# Mutating a nanobody against a Corynebacterium tail terminator

A tryptophan sat beside a phenylalanine on one helix of the tail terminator from Corynebacterium lizhenjunii. That aromatic pair, with the strands and loops nearby, formed the site for a designed 113-residue nanobody. Nothing here was measured: the complexes were predicted, and effects on binding were judged from those models.

Target sequence: MITAIEIVQAGLDGLVHVPVTHHVPRVRPERFVRVDQGPPREITPVADQALVIIQVYAPDDAAGEEWAIETSGLIHGALAHRWFEMGERVFGWEVSQGPHPFPDPDVPDCVRWQLSGTLLFSPTSAG

Starting nanobody: DVQLQASGGGSVQAGGSLRLSCVASQNVSSFTPLGWYRQVPGSQRERVALIRRGLTGAAGSVEGRFTISRDNAKNSIYLQMNNLKPEDSAVYYCRADTSEEYWGQGTQVTVSS

The predicted pose of the binder on its target:
Amino acid sequence: MITAIEIVQAGLDGLVHVPVTHHVPRVRPERFVRVDQGPPREITPVADQALVIIQVYAPDDAAGEEWAIETSGLIHGALAHRWFEMGERVFGWEVSQGPHPFPDPDVPDCVRWQLSGTLLFSPTSAG
Amino acid sequence: DVQLQASGGGSVQAGGSLRLSCVASQNVSSFTPLGWYRQVPGSQRERVALIRRGLTGAAGSVEGRFTISRDNAKNSIYLQMNNLKPEDSAVYYCRADTSEEYWGQGTQVTVSS
Repeated sequence: MITAIEIVQAGLDGLVHVPVTHHVPRVRPERFVRVDQGPPREITPVADQALVIIQVYAPDDAAGEEWAIETSGLIHGALAHRWFEMGERVFGWEVSQGPHPFPDPDVPDCVRWQLSGTLLFSPTSAG
Repeated sequence: DVQLQASGGGSVQAGGSLRLSCVASQNVSSFTPLGWYRQVPGSQRERVALIRRGLTGAAGSVEGRFTISRDNAKNSIYLQMNNLKPEDSAVYYCRADTSEEYWGQGTQVTVSS
């Protein structure tokens, strides 16, 4: 079984050059991407969908915010227009919210930009 | 328990067109992912195009030349292949992800220079 988070983490590897994590790291990098998901729903016995939330963290300064905007835009474009290239487990991406500022009150020294969508995917192991 | 029958393959000159068809033995929900794959002998089968609820995707190598579509009334999906190239020569398989991953029997496409 593979999760929507694992699929998106793998798809973002090589697109972004910062850590892509599921949780906010204990020792935080200056810049990183967080991937989270809602509960999956079965489309068919071999196909699921899940809400995926992607958050881009950077330092709270002009360079950090410019980078966060650019990086969230790159991720958004890849998912919205090139999801097919993320692998044969991926059946589609349906945009929910495009990149927008979404501050993290627990990390006040960072800017955070968020985007979300529904990933359609195969959760079963590749044969 | 879905049976898929692929047809429409054949031989064509480079620059030509073909339309592949795949008929399902029973109605398949629009929520089901449906796709076309191709395989050249000695290579892995590769995904060429996918459709689900009107959302489509295609491999970069065929983007703009191949169009997947679906006719729910006929339980069919199609692959319109335009501006064919010799590297498009392969056995083409349709696939439906219903209770299992069901495959059609394949249809040969041969594109000559």

Numbering runs sequentially along each chain, with no antibody scheme. In the starting model, the nanobody's CDR2 covered the target's W83 and F84, while framework R47 hydrogen bonded to the target backbone at F84, G87 and V90. CDR1 lay against target I43, A47 and F91, and CDR3 made backbone hydrogen bonds to target T44. Every mutation below was in the nanobody, and each variant was compared with the reference, the best design up to that point.

1. Binding was evaluated for L to I at position 50 with E to D at position 101, which hurt it badly in the prediction. In CDR2, L50 had rested on the target's W83, F84 and F91, while E101 in CDR3 only grazed target S122 and T124. The variant had no reliable docking, leaving no new contacts to explain why such conservative changes cost so much.

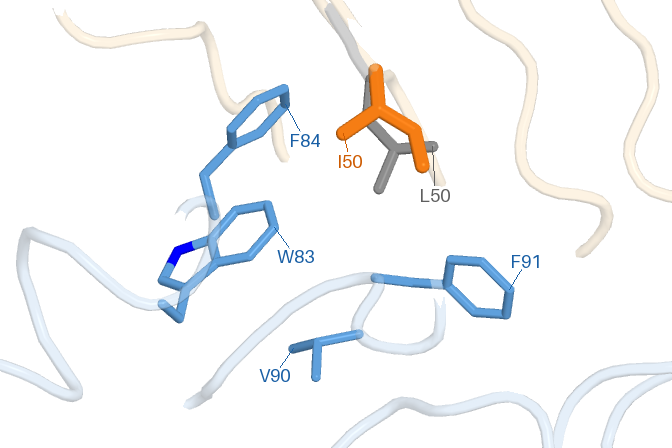
L to I at position 50 near target W83, F84, V90 and F91, with the old side chain gray, the new one orange and target residues blue. In every panel, a dashed line is a polar contact in that particular model; the text follows the consensus of the predictions, so the two can differ.

2. Next came P to F at position 33 and L to I at position 55. The predicted outcome was a loss of affinity. F33 in CDR1 kept proline's contacts with target A47 and F91 and added L120. But I55 only brushed target W83, where leucine had packed against both W83 and G92. The nanobody's T32 and D97 gained packing on target T44 and V46, respectively, while CDR3 lost its backbone hydrogen bonds to T44. The added packing apparently did not cover the losses.

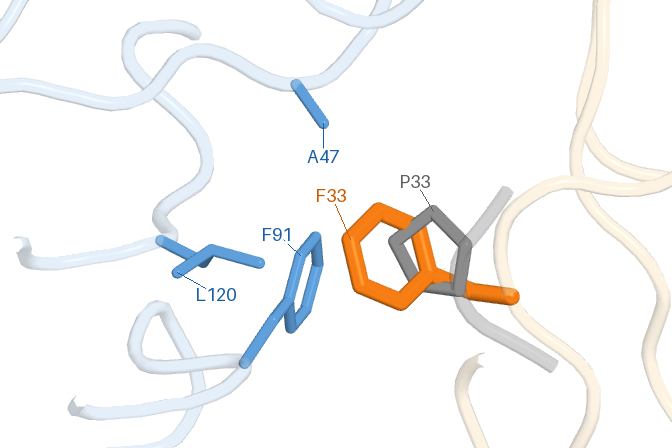
P to F at position 33, with target A47, F91 and L120.

3. Think of F to V at position 31, L to V at 50, T to S at 56 and T to S at 98 as, together, a predicted upgrade to binding. V31 still reached target I43, and V50 held W83 and F84 but let go of F91. S56 stayed at the edge of target W83, and S98 kept the backbone bond to T44. Elsewhere, the nanobody's A59 settled on target F84 and its D97 on F91. Smaller side chains may have allowed a closer fit, though none could be credited alone. This variant became the reference.

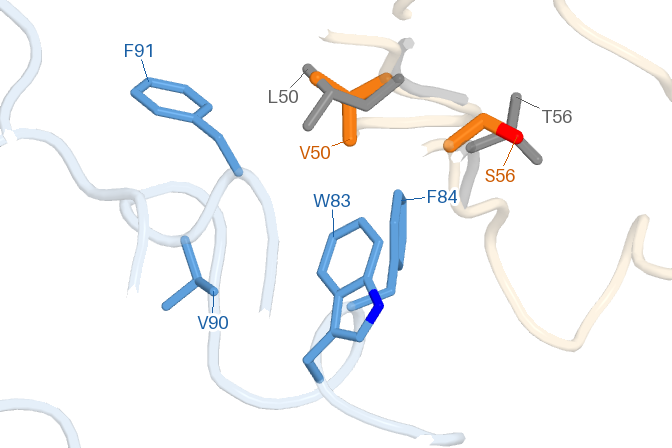
L to V at position 50 and T to S at 56, with target W83, F84, V90 and F91.

4. For A to P at position 59, the consequence was much worse modelled binding. A59 in CDR2 had packed against target F84. P59 made no consistent contact, and the nanobody docked differently. Proline restricts the backbone and lacks an amide hydrogen, so it may have disturbed the loop's shape beside the helix.

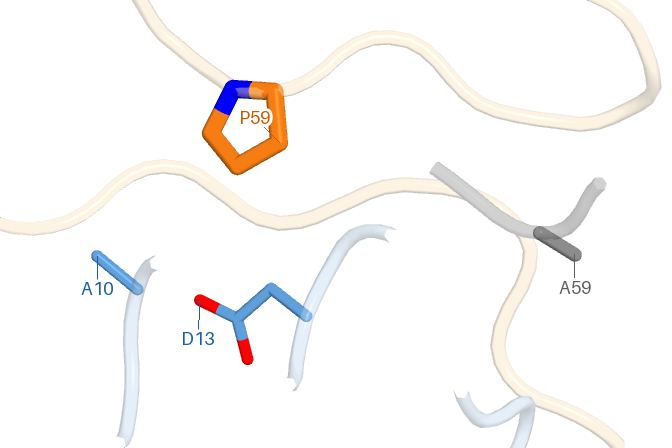
A to P at position 59, with the old binder laid onto the new pose and target A10 and D13 drawn.

5. My read on L to A at position 55, S to T at 56, S to Y at 98 and S to T at 99 was a probable large loss in affinity. L55 had covered target W83 and G92, and S98 had bonded to T44. The other two were peripheral, near target W83 and P45 respectively. No dependable pose emerged. Alanine would leave much of the tryptophan uncovered, but that was only one possible cause.

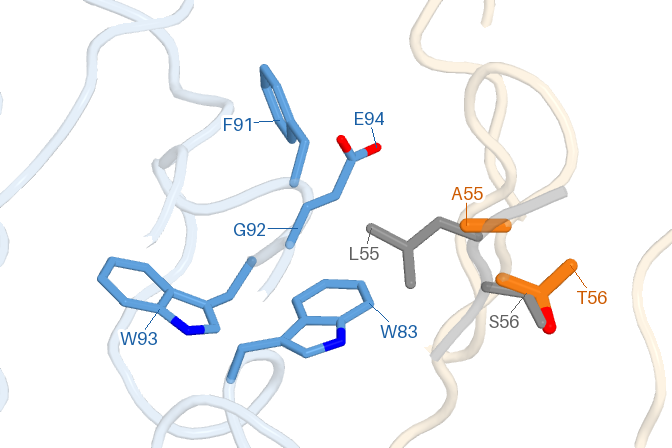
L to A at position 55 and S to T at 56, with target W83, F91, G92, W93 and E94.

6. Binding was evaluated for P to L at position 33, A to G at 58, D to T at 97 and E to D at 100, which sharply weakened it in the model. P33 and D97 had both touched target F91, with D97 also bonding to T44, whereas A58 and E100 made only glancing contacts. The variant could not be placed with confidence. Changing two neighbors of F91 at once was a plausible cause.

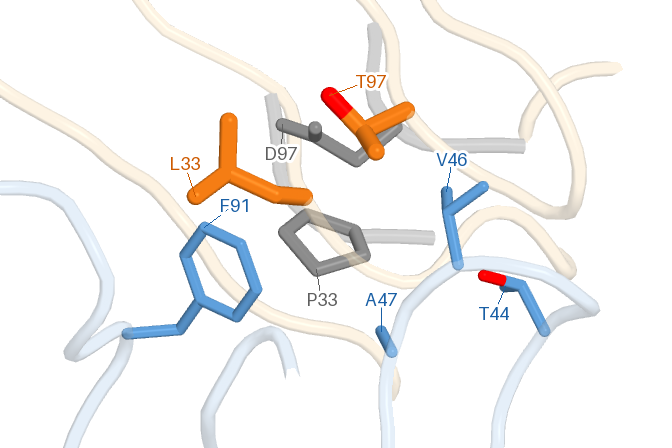
P to L at position 33 and D to T at 97, with the variant laid onto the earlier pose beside target T44, V46, A47 and F91.

7. For A to E at position 58, the predicted outcome was a large loss of affinity. A58 had lightly touched target F84 and E85. The nanobody moved to another pose, in which E58 had no stable partner. A longer, negative side chain may have been unwelcome so close to the target's own glutamate.

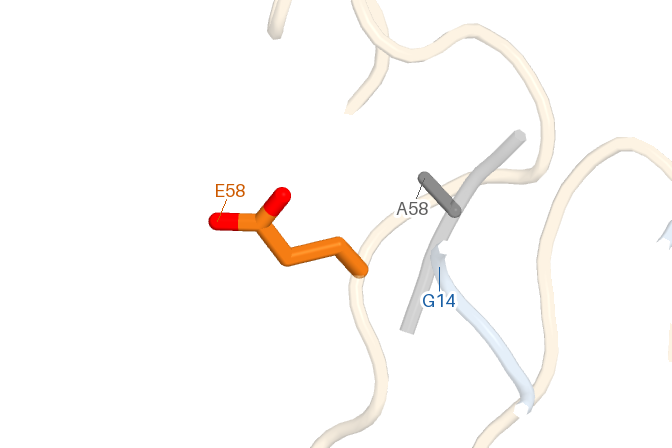
A to E at position 58, with the old binder laid onto the new pose and target G14 drawn.

8. Think of T to L at position 32, S to V at 56, A to K at 58 and E to T at 101 as a major predicted downgrade. The original residues had only skimmed the target, at T44, W83, the F84 and E85 pair, and S122 respectively. Even so, the variant found no convincing pose. Those faint contacts did not explain the result, although light contact need not mean spare room.

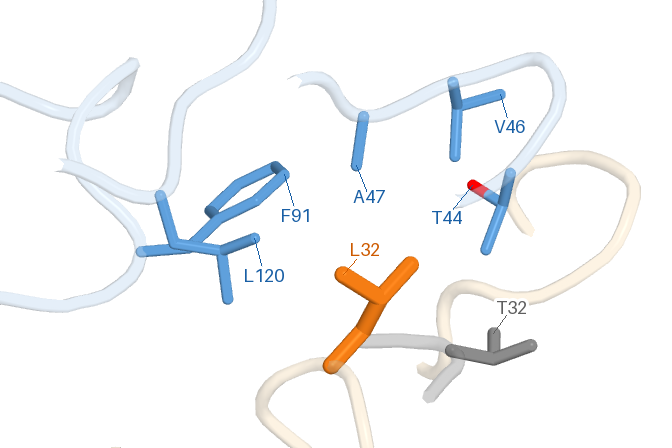
T to L at position 32, with target T44, V46, A47, F91 and L120.

9. With R to I at position 52, L to F at 55, G to D at 57 and E to L at 101, modelled binding worsened greatly. R52 had packed on target I43 and L120 and formed a salt bridge with E94. L55 and G57 had been near target W83, and E101 near S122. With three CDR2 changes at once and no trustworthy docking, the loss could not be assigned to any one mutation.

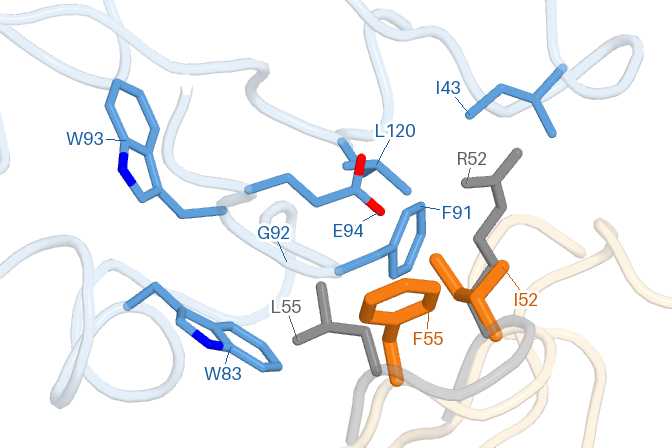
L to F at position 55 and R to I at 52, with the variant laid onto the earlier pose beside target I43, W83, F91, G92, W93, E94 and L120.

10. I read V to I at position 31, V to Y at 50, R to Y at 52 and D to V at 97 as probably a steep drop in affinity. All four positions had made real contacts, together spanning target I43, T44, W83, F84, F91, E94 and L120. The prediction settled on no credible complex. Tyrosine at 50 may have crowded the target's aromatic pair, but it was not tested alone.

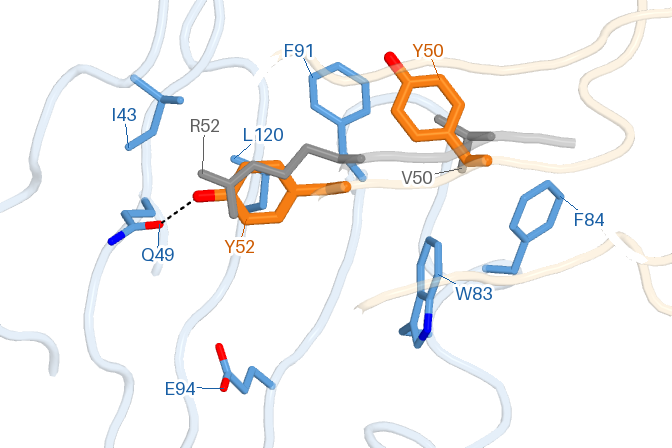
R to Y at position 52 and V to Y at 50, with target I43, Q49, W83, F84, F91, E94 and L120.

11. Binding was evaluated for P to V at position 33 with S to T at 98, which was predicted to hurt it severely. V33 kept target F91 but lost A47, and T98 no longer bonded to T44. The nanobody's D97 traded its T44 bond and F91 contact for V46, and its R52 slipped off target I43. Threonine at 98 had made the backbone bond in the starting design, so suspicion fell more on losing the proline, which may have helped position both loops.

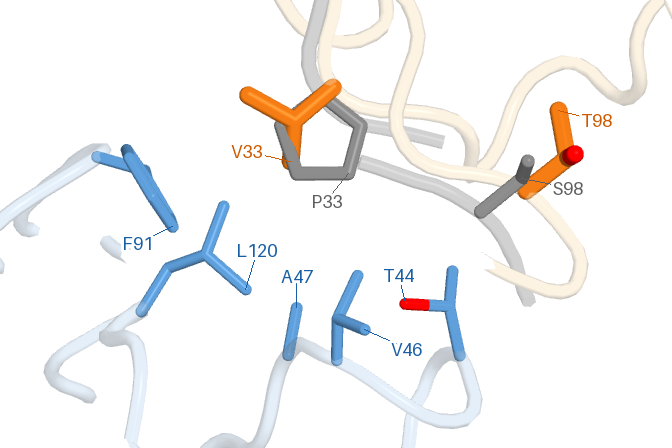
P to V at position 33 and S to T at 98, with target T44, V46, A47, F91 and L120.

12. For S to R at position 99, the predicted outcome was essentially no change in affinity. Both residues only brushed target P45 and V46, suggesting that this CDR3 side chain lay largely outside the interface. The reference was kept.

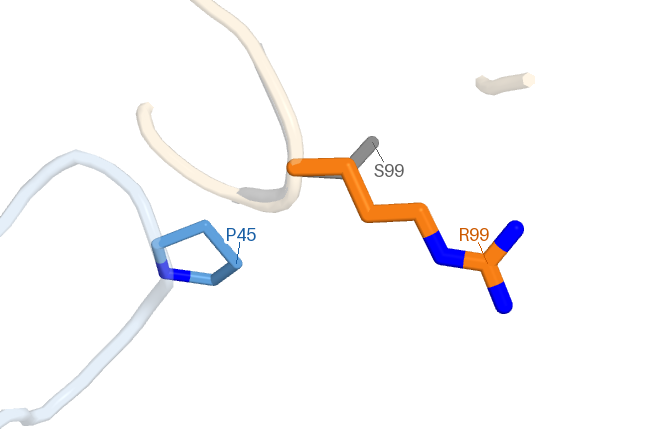
S to R at position 99, with target P45.

13. Think of V to F at position 31, P to W at 33, S to Y at 56 and A to Y at 59 as a heavy downgrade in expected binding. Small residues facing target I43, A47, F91, W83 and F84 all became aromatic, and no reliable pose remained. F31 had fitted in the starting design, so the other three rings, or their combined bulk, seemed likelier causes.

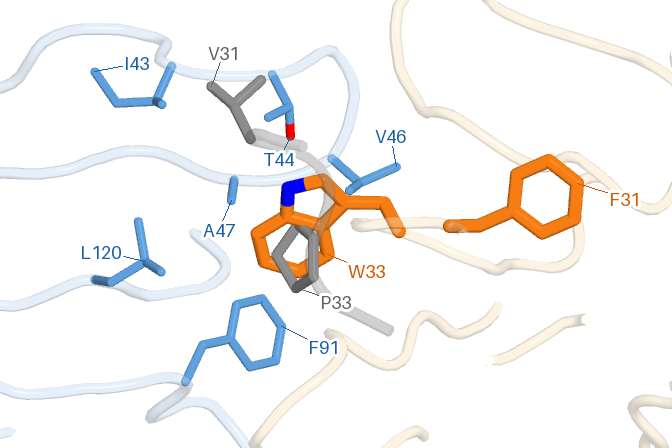
P to W at position 33 and V to F at 31, with target I43, T44, V46, A47, F91 and L120.

14. With R to Y at position 52 and A to S at 58, predicted binding improved. Y52 kept the packing on target I43 and L120 but gave up the salt bridge to E94, while S58 grazed F84 and E85 as alanine had. The hydrophobic patch may have suited a ring better than a charged chain. Y52 had also appeared in variant 10, whose loss now seemed to come from its companions or the combination. This variant became the reference.

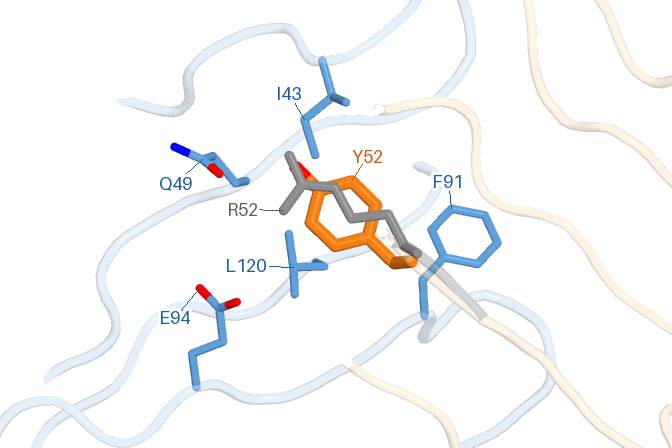
R to Y at position 52, with target I43, Q49, F91, E94 and L120.

15. My read on S to N at position 98 was a probable loss in affinity. N98 made the same backbone hydrogen bond to target T44 that serine had, so the contacts did not explain the decline.

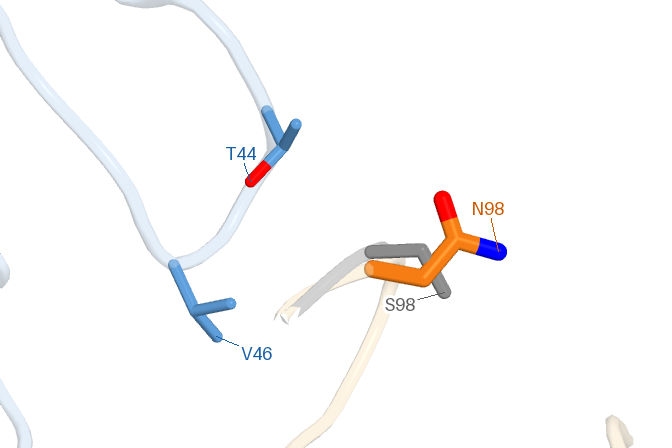
S to N at position 98, with target T44 and V46.

16. Binding was evaluated for G to F at position 57 with S to P at 98, which greatly harmed it in the model. G57 had sat at the edge of target W83 and F84, and S98 had bonded to T44 through its backbone. The variant's placement was uncertain. Phenylalanine could have crowded the helix, and proline could have disrupted the backbone pairing.

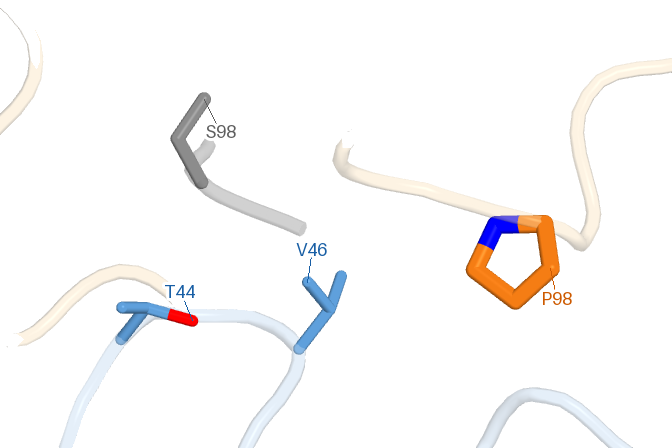
S to P at position 98, with the variant laid onto the earlier pose beside target T44 and V46.

17. For S to A at position 58, the predicted outcome was about the same affinity. Alanine still brushed target F84, though no longer E85. This reversal isolated the tyrosine at 52, indicating that it had supplied the gain in variant 14. The reference kept S58.

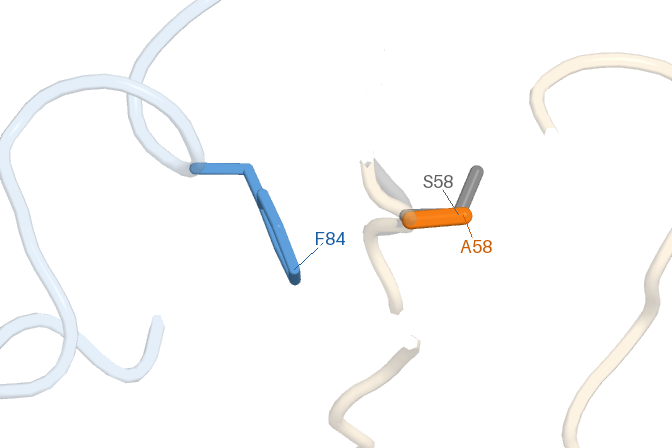
S to A at position 58, with target F84.

18. Think of L to Y at position 55 as a predicted downgrade to binding. Y55 packed against target E94 and hydrogen bonded to it, but gave up leucine's contacts with W83 and G92. Covering the tryptophan appeared to be worth more than the new polar bond.

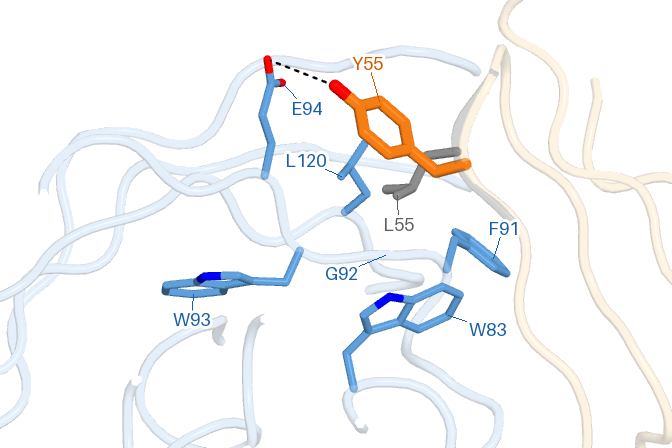
L to Y at position 55, with target W83, F91, G92, W93, E94 and L120.

19. With Y to I at position 52, computed binding improved. I52 kept target I43 and L120 and added F91. Next to it, the nanobody's R53 gained a hydrogen bond to target Q49 and a salt bridge with E94, and its R47 gained a bond to the backbone of target E88. The compact side chain seemed to fit the hydrophobic patch while letting its neighbor meet the charge. Isoleucine alone was therefore unlikely to explain the loss in variant 9. This variant became the reference.

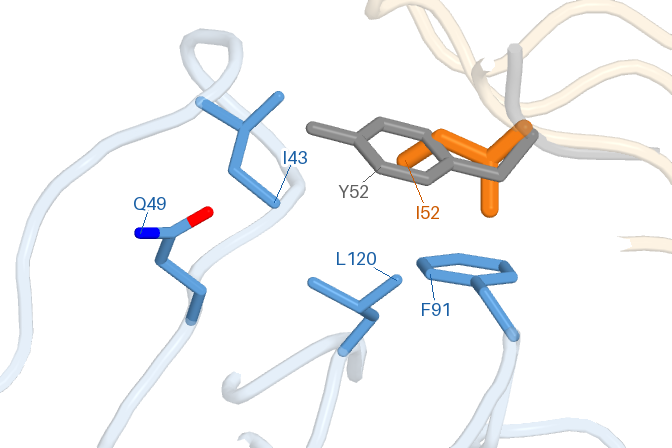
Y to I at position 52, with target I43, Q49, F91 and L120.

Variant 19 was the best design overall, with a confidently modelled interface and far better predicted binding than the start. It carried V31, V50, I52, S56, S58 and S98.

Final nanobody: DVQLQASGGGSVQAGGSLRLSCVASQNVSSVTPLGWYRQVPGSQRERVAVIIRGLSGSAGSVEGRFTISRDNAKNSIYLQMNNLKPEDSAVYYCRADSSEEYWGQGTQVTVSS

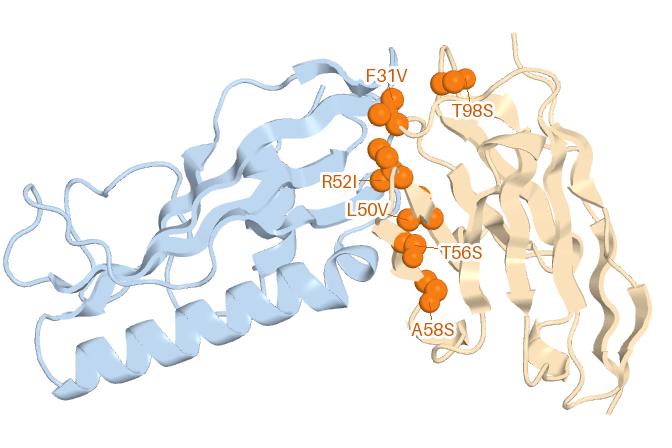
The final complex, with the target pale blue, the nanobody pale orange and side chains that differ from the start as orange spheres.

For this target, the predictions favored compact, nonpolar side chains across the middle of the interface. The nanobody's V50, L55 and A59 covered target W83 and F84, and its V31, P33 and I52 covered target I43, A47, F91 and L120. Position 52 gave the clearest preference: isoleucine over tyrosine over arginine.

Polar contacts surrounded that core. The nanobody's R53 paired with target Q49 and E94, and its R47 gripped the backbone from F84 to V90, though neither arginine was mutated. D97 and S98 in CDR3 held target T44 through backbone bonds. At the rim, the nanobody's G60 bonded to target E85 and its E101 to S125.

The predictions favored keeping P33 and L55, since every variant that replaced either fared worse, although P33 was never changed alone. They also favored alanine or serine at 58, while position 99 tolerated arginine. They argued against tyrosine at 55, glutamate at 58, proline at 59, asparagine at 98, and adding several bulky rings at once.